# A minibinder against an RluA family pseudouridine synthase

The target was an RluA family pseudouridine synthase from Flavobacteriia.

Target sequence: MNSISKADILYEDPYLIAVNKPAGLMVEPDKFGNPSVVRQTELLLEKKPKMKTGLGVVHRLDRPVSGVLVFAKTPMALKSLNEQIRNRSVQKEYMALVSGQLTGSGKWTQSLRRSTDRKRAEICKDAGKDCQSAETRWKVSAHLSDQTLLTIQLKTGRFHQIRMHASANGHPIFGDEIYGGHSWKNTGIALHSSRYSFEHPKTGSLISIESPPPFLLSPADL

Starting binder: SKKSDKQLAELLVVMAKLTLGVALRNRERRKLHPKKSRPARIKKRQIRHYIREVRMLLRKMEKLKKRLEKKPGGEKTARYLARGIREIRKAM

Folding the sequences together gives this model.
Amino acid sequence: MNSISKADILYEDPYLIAVNKPAGLMVEPDKFGNPSVVRQTELLLEKKPKMKTGLGVVHRLDRPVSGVLVFAKTPMALKSLNEQIRNRSVQKEYMALVSGQLTGSGKWTQSLRRSTDRKRAEICKDAGKDCQSAETRWKVSAHLSDQTLLTIQLKTGRFHQIRMHASANGHPIFGDEIYGGHSWKNTGIALHSSRYSFEHPKTGSLISIESPPPFLLSPADL
Amino acid sequence: SKKSDKQLAELLVVMAKLTLGVALRNRERRKLHPKKSRPARIKKRQIRHYIREVRMLLRKMEKLKKRLEKKPGGEKTARYLARGIREIRKAM
């Protein structure tokens, strides 16, 4: 099982903490007692959060996705970060390793819904119930033979958005087998929240927190 | 296989450059506000960790390069690795 250690702390002050989520660890606790990012991060704090519920969860990453995850330590920070997410003023950047060749830059804009069994996202073919607009902007960062490394900017964060958009456009993410991605020997999928930028809840200063993709953990296994 | 070695070489160089880039940017961010950065905002320990990872990747690149220099058809990939190693070391 993956775990959070002090080496995974990317940023901390009295109002917020950011960690580097490992692939395979879920963000919030479940009813089965599985380990979670939020609970393990709480164990690293010298002082308990000022909120009765512990650290404030303001955004999530899918279990197999890695990268920057920000928690609020105070009610004021929670309110501020939630407002920024609601207003879409947070800047979210991902990196993804996808199959096939892409050139330049582009965007994927198919509307999405969650499947009936709630286990995956689906492309909406007709305007209908539960369809949500989505936009995934990408640019090529590198070509790796028959693979492409993308930098991705998000304005929307729909369930499995990048994963479904990549697959639907013929470029599934490595390791993302439910969406047609090639197997690989690393934990999780080749999708990483690489930068998360927002206004500091107290000072108003721009905070930019970044983490390099962990695709390097097992390069000999590729 | 030759395709696998080429892909591994490309991945090693790109990921090392990305990791070094984050470390260097975070080091500059710490320099801009040294007296006002007393709460452990961007931790120096994290920067050191990423530099250590870059050095580990450089060692893997060196090993792969030497293996490919002895392999027929491996010369182009070995030169790619050599260039990547030089660029990363110069940036450090």
């Amino acid at each position: 099982m993956n775990s959070i250690s002090k080496a995974d702390i990317l940023y901390e002050d009295p109002y917020l903490i950011a960690v580097n989520k490992p692939a395979g660890l879920m963000v919030e606790p479940d009813k089965f007692g599985n380990p979670s990012v939020v609970r393990q991060t709480e164990l690293l704090l010298e002082k308990k959060p000022k909120m009765k519920t512990g650290l404030g969860v303001v955004h999530r990453l899918d279990r197999p996705v890695s990268g920057v995850l920000v928690f609020a330590k105070t009610p004021m920070a929670l309110k501020s970060l939630n407002e920024q997410i609601r207003n879409r003023s947070v800047q979210k950047e991902y990196m993804a390793l996808v199959s096939g060749q892409l050139t330049g830059s582009g965007k994927w804009t198919q509307s999405l819904r969650r499947s009936t069994d709630r286990k995956r996202a689906e492309i909406c073919k007709d305007a209908g119930k539960d369809c949500q607009s989505a936009e995934t902007r990408w640019k090529v960062s590198a070509h790796l033979s028959d693979q492409t490394l993308l930098t991705i900017q998000l304005k929307t964060g729909r369930f499995h958005q990048i994963r479904m958009h990549a697959s639907a456009n013929g470029h599934p993410i490595f390791g993302d087998e439910i969406y047609g991605g090639h197997s690989w020997k690393n934990t999780g999928i080749a999708l990483h929240s690489s930068r998360y930028s927002f206004e500091h809840p107290k000072t108003g200063s721009l905070i930019s927190i970044e983490s390099p993709p962990p695709f390097l953990l097992s390069p000999a296994d590729l | 296989s030759k395709k696998s070695d080429k892909q591994l070489a490309e991945l090693l160089v790109v990921m090392a450059k990305l990791t070094l880039g984050v470390a260097l940017r975070n080091r500059e961010r710490r320099k801009l506000h040294p007296k006002k950065s007393r709460p452990a905002r961007i931790k120096k320990r994290q920067i050191r960790h990423y530099i250590r990872e870059v050095r580990m990747l450089l060692r893997k690149m060196e090993k792969l390069k030497k293996r490919l220099e002895k392999k027929p058809g491996g010369e182009k990939t070995a030169r790619y690795l050599a260039r990547g190693i030089r660029e990363i070391r110069k940036a450090m």

All structures and binding outcomes here were predicted by computation, and none was measured.

## The middle of helix 1

The first candidate, V22D, came out far behind the starting design in the prediction. Binder V22 had packed against target E210, S211 and P212, whereas aspartate found no stable partner. The pose shifted, and binder L18 lost target M95 and P213. Putting a negative charge beside E210, in place of a nonpolar contact, was the likely problem.

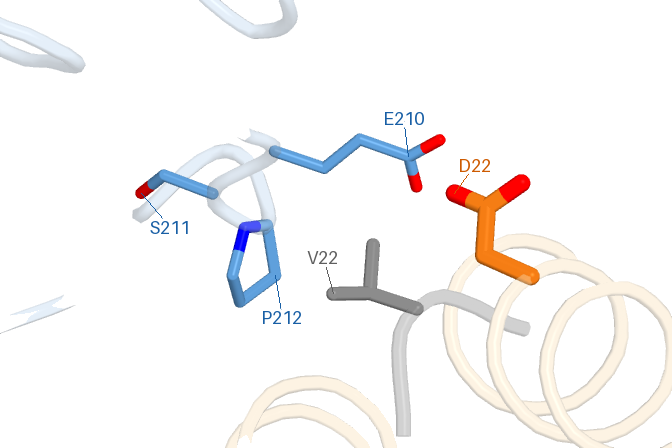
Binder V22D near target E210, S211 and P212, with the old side chain gray, the new one orange and target residues blue. Dashes in these pictures mark polar contacts in a single prediction; only those that persist from model to model count as bonds in the text.

With M15Q, predicted affinity increased. Methionine had rested on target P213, F215 and L216. Glutamine packed against L216 and L217 and hydrogen-bonded to the P213 backbone, so it may simply have fitted this spot more comfortably. Elsewhere, binder K3 gained a salt bridge to target D221, while binder Q7 lost its hydrogen bond to D146. This candidate became the incumbent.

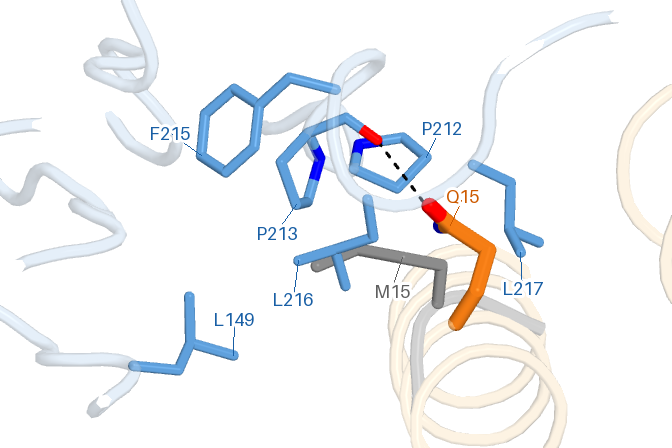
Binder M15Q beside target P213, F215, L216 and L217.

V14N left predicted affinity about where it was. Valine had touched target A142 and L216; asparagine leaned on L144 instead, and binder L11 lost its own contact there. The site apparently tolerated a small polar residue, but the incumbent kept valine.

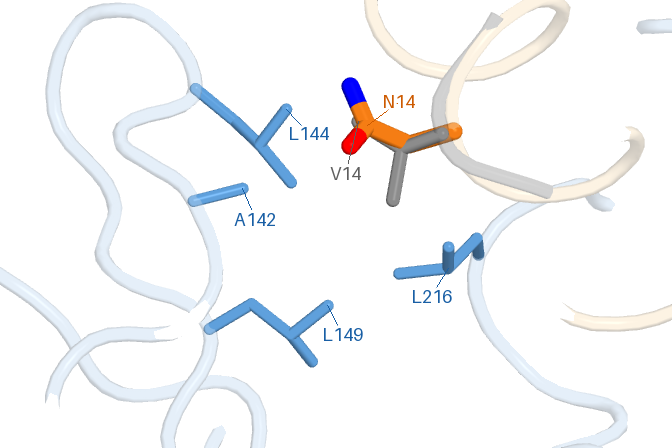
Binder V14N among target A142, L144, L149 and L216.

## The N-terminus and helix 1

K3Q made no real difference in the prediction and was not kept. Glutamine gave up the lysine's packing and salt bridge with target D221 and found no substitute. That ion pair, from a loop at the binder's tip, was probably worth little.

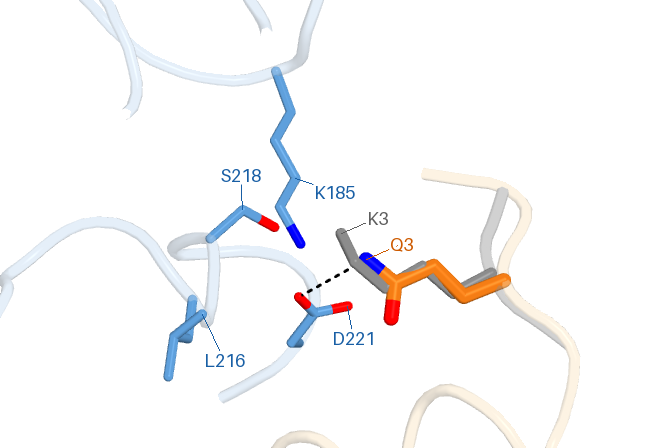
Binder K3Q with target K185, L216, S218 and D221.

The A16G candidate was predicted to bind about as tightly as the incumbent. Neither residue had a steady target contact. Glycine tends to destabilize helices, but no cost showed here, and alanine stayed.

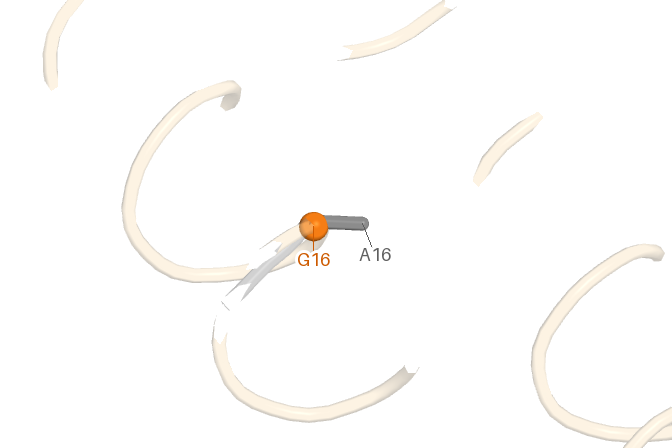
Binder A16G, with no target residue close enough to draw.

S1A also came out level in the prediction. Serine had only grazed target K185, and alanine made no lasting contact, so there was little to lose. The incumbent was unchanged.

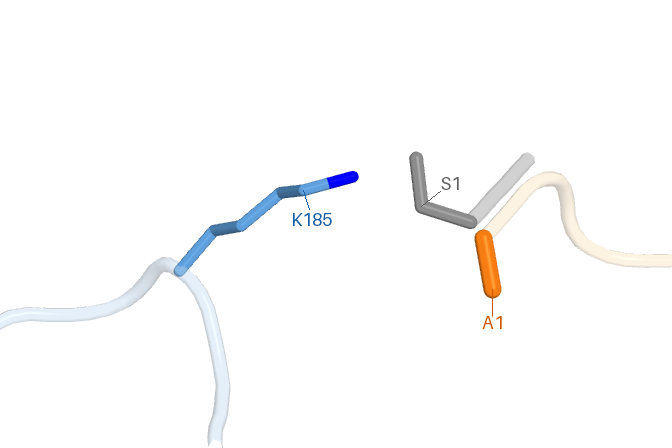
Binder S1A near target K185.

L8Y was predicted to bind more weakly and was dropped. Leucine had packed against target D221, while tyrosine reached P219 and L222. Despite some new contacts nearby, binder L12 lost target L217, binder M56 lost L222, and the K3 salt bridge disappeared. The bulky ring seems to have disturbed its neighbours' packing.

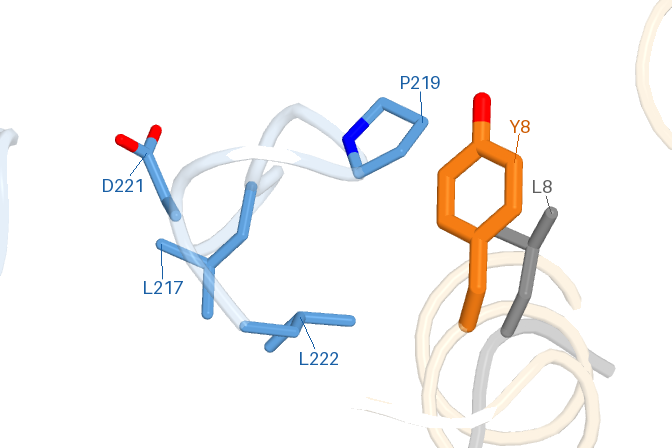
Binder L8Y beside target L217, P219, D221 and L222.

L11M came out ahead in the prediction and joined M15Q in the incumbent. Both leucine and methionine packed against target L144, L216 and L217, so the contacts alone did not explain the gain. A flexible, unbranched side chain may have settled better among those leucines.

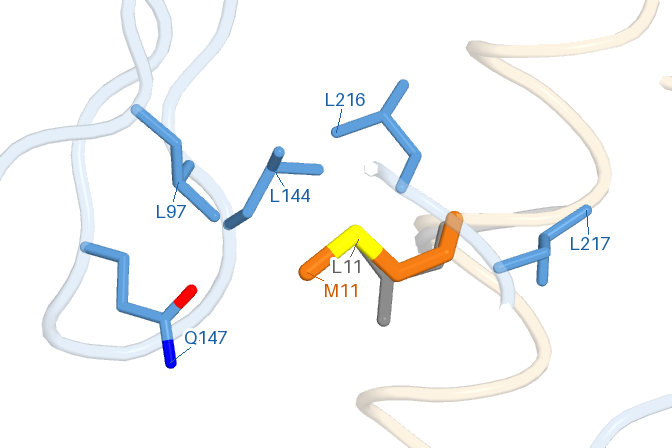
Binder L11M among target L97, L144, Q147, L216 and L217.

## Helix 2 and the target's two ends

K60E barely moved predicted affinity. Lysine had packed on target L222 and hydrogen-bonded to its backbone, whereas glutamate only brushed it. The interaction looked dispensable, though lysine was retained.

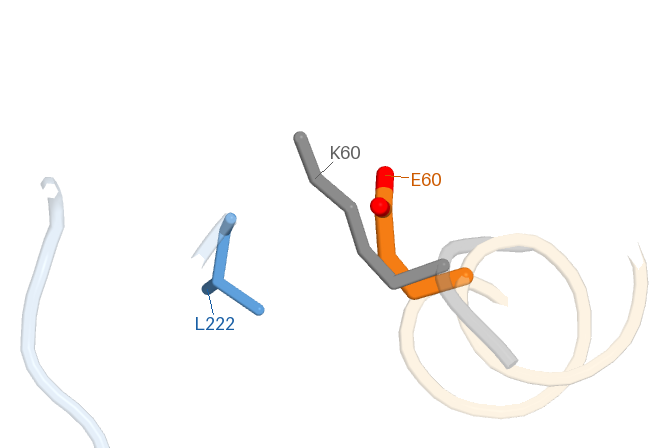
Binder K60E next to target L222.

For R45D, the prediction was again a tie. Arginine had scarcely reached target K6, and aspartate had no steady partner. Reversing the charge near that lysine created no salt bridge, and the replacement was set aside.

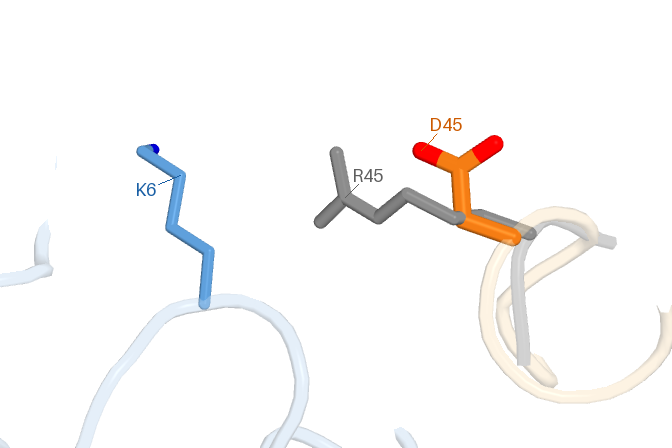
Binder R45D near target K6.

R45K likewise matched the incumbent in predicted affinity and was not adopted. Lysine preserved the charge but lost the faint touch on target K6. Together with the aspartate result, this suggested that charge mattered little here.

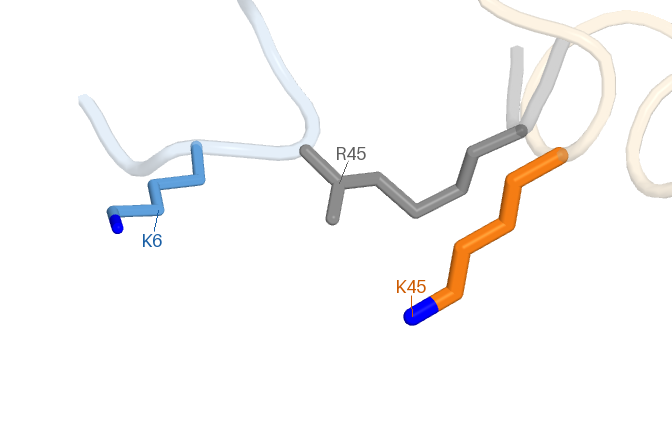
Binder R45K near target K6.

The R41E candidate was predicted to bind more tightly, and it became the incumbent. Arginine had packed against and hydrogen-bonded to target Y11, with a backbone-to-backbone hydrogen bond to E12. Glutamate made no steady target contact. Instead, binder H33 packed on Y11, and binder R38 packed against E12 and formed a salt bridge with it. The benefit was probably indirect, with the replacement letting this region settle differently.

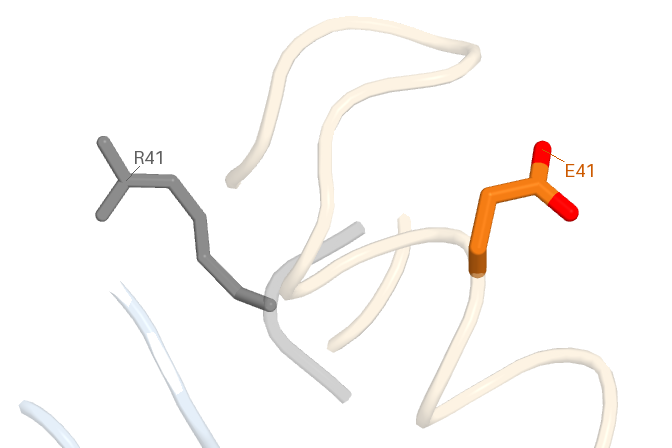
Binder R41E, with the old binder laid onto the new pose and no target residue close enough to draw.

Q46L neither raised nor lowered predicted affinity appreciably. Glutamine and leucine both packed on target L10, and binder R45 picked up contacts with target A7. Extra hydrophobicity brought no evident advantage, so glutamine remained.

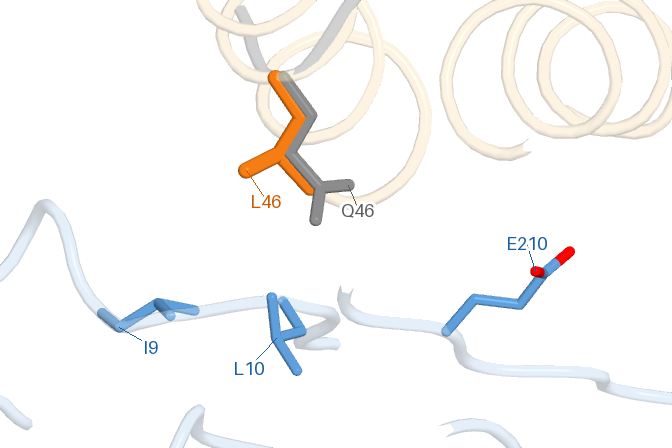
Binder Q46L with target I9, L10 and E210.

R45M drew level with the incumbent in the prediction and was not carried forward. In the incumbent's pose, arginine now hydrogen-bonded to the backbone of target K6 and I9, while methionine held no steady contact. Even those bonds appeared to contribute little.

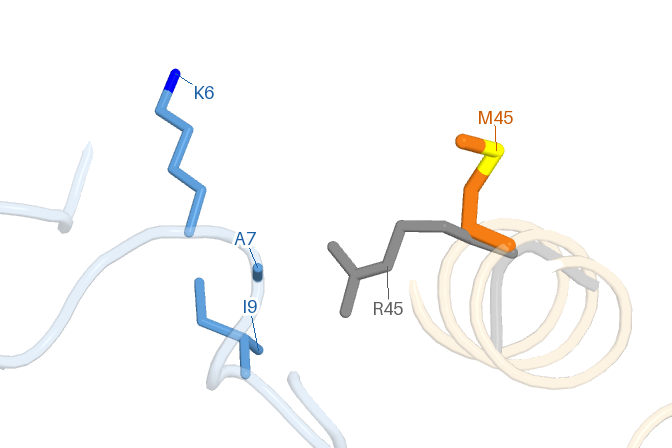
Binder R45M near target K6, A7 and I9.

## Helix 1 at the P213 loop

With Q15A, predicted affinity was essentially unchanged, and glutamine stayed. Alanine lost the hydrogen bond to the target P213 backbone but kept L217 and added L216. Binder R29 also gained a hydrogen bond to the target S208 backbone. Glutamine's hydrogen bond was therefore not essential in this background. The earlier gain may have owed more to removing methionine, although alanine and methionine were never compared directly.

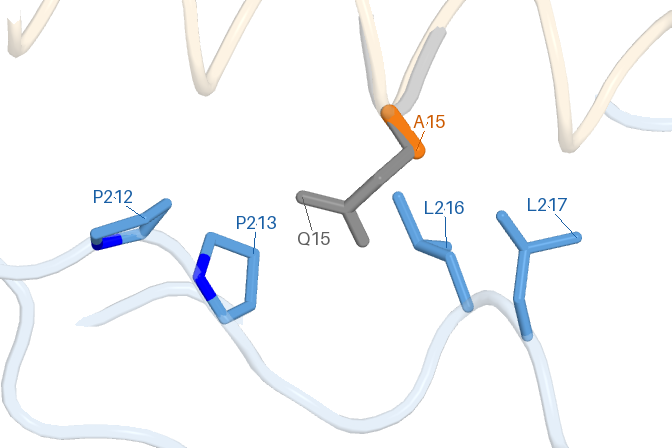
Binder Q15A beside target P212, P213, L216 and L217.

## The whole interface

The best design carried L11M/M15Q/R41E. It came out far ahead of the start in the prediction, with a confidently modelled interface.

Final binder: SKKSDKQLAEMLVVQAKLTLGVALRNRERRKLHPKKSRPAEIKKRQIRHYIREVRMLLRKMEKLKKRLEKKPGGEKTARYLARGIREIRKAM

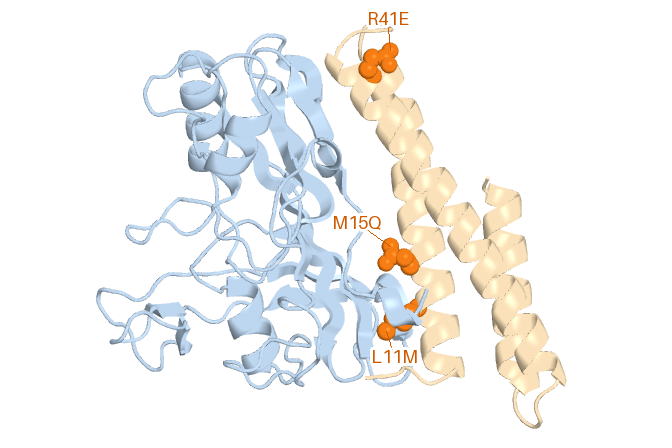
The final complex, with the target pale blue, the binder pale orange and the side chains that differ from the start as orange spheres.

The predictions favored a largely nonpolar face on helix 1. Binder M11 lay against target L144, L216 and L217, L18 against M95 and P213, and V22 against E210 and P212. Methionine was preferred to leucine at position 11. At 15, glutamine beat methionine and alanine served about as well, while 14 accepted valine or asparagine.

Polar contacts flanked that face: binder E10 hydrogen-bonded to target S145, and R25 and R29 paired with E210 despite lying near R195. Like L18, these were never varied, so their importance was untested. At the target's N-terminal strand, the predictions favored glutamate over arginine at binder position 41, with H33, P39 and I42 on Y11 and R38 paired with E12.

Binder positions 1, 3, 16, 45, 46 and 60 were indifferent to the replacements tried. The changes to avoid, by prediction, were a bulky aromatic such as tyrosine at 8 and, above all, an acidic residue such as aspartate at 22, where a small hydrophobic side chain suited the target far better.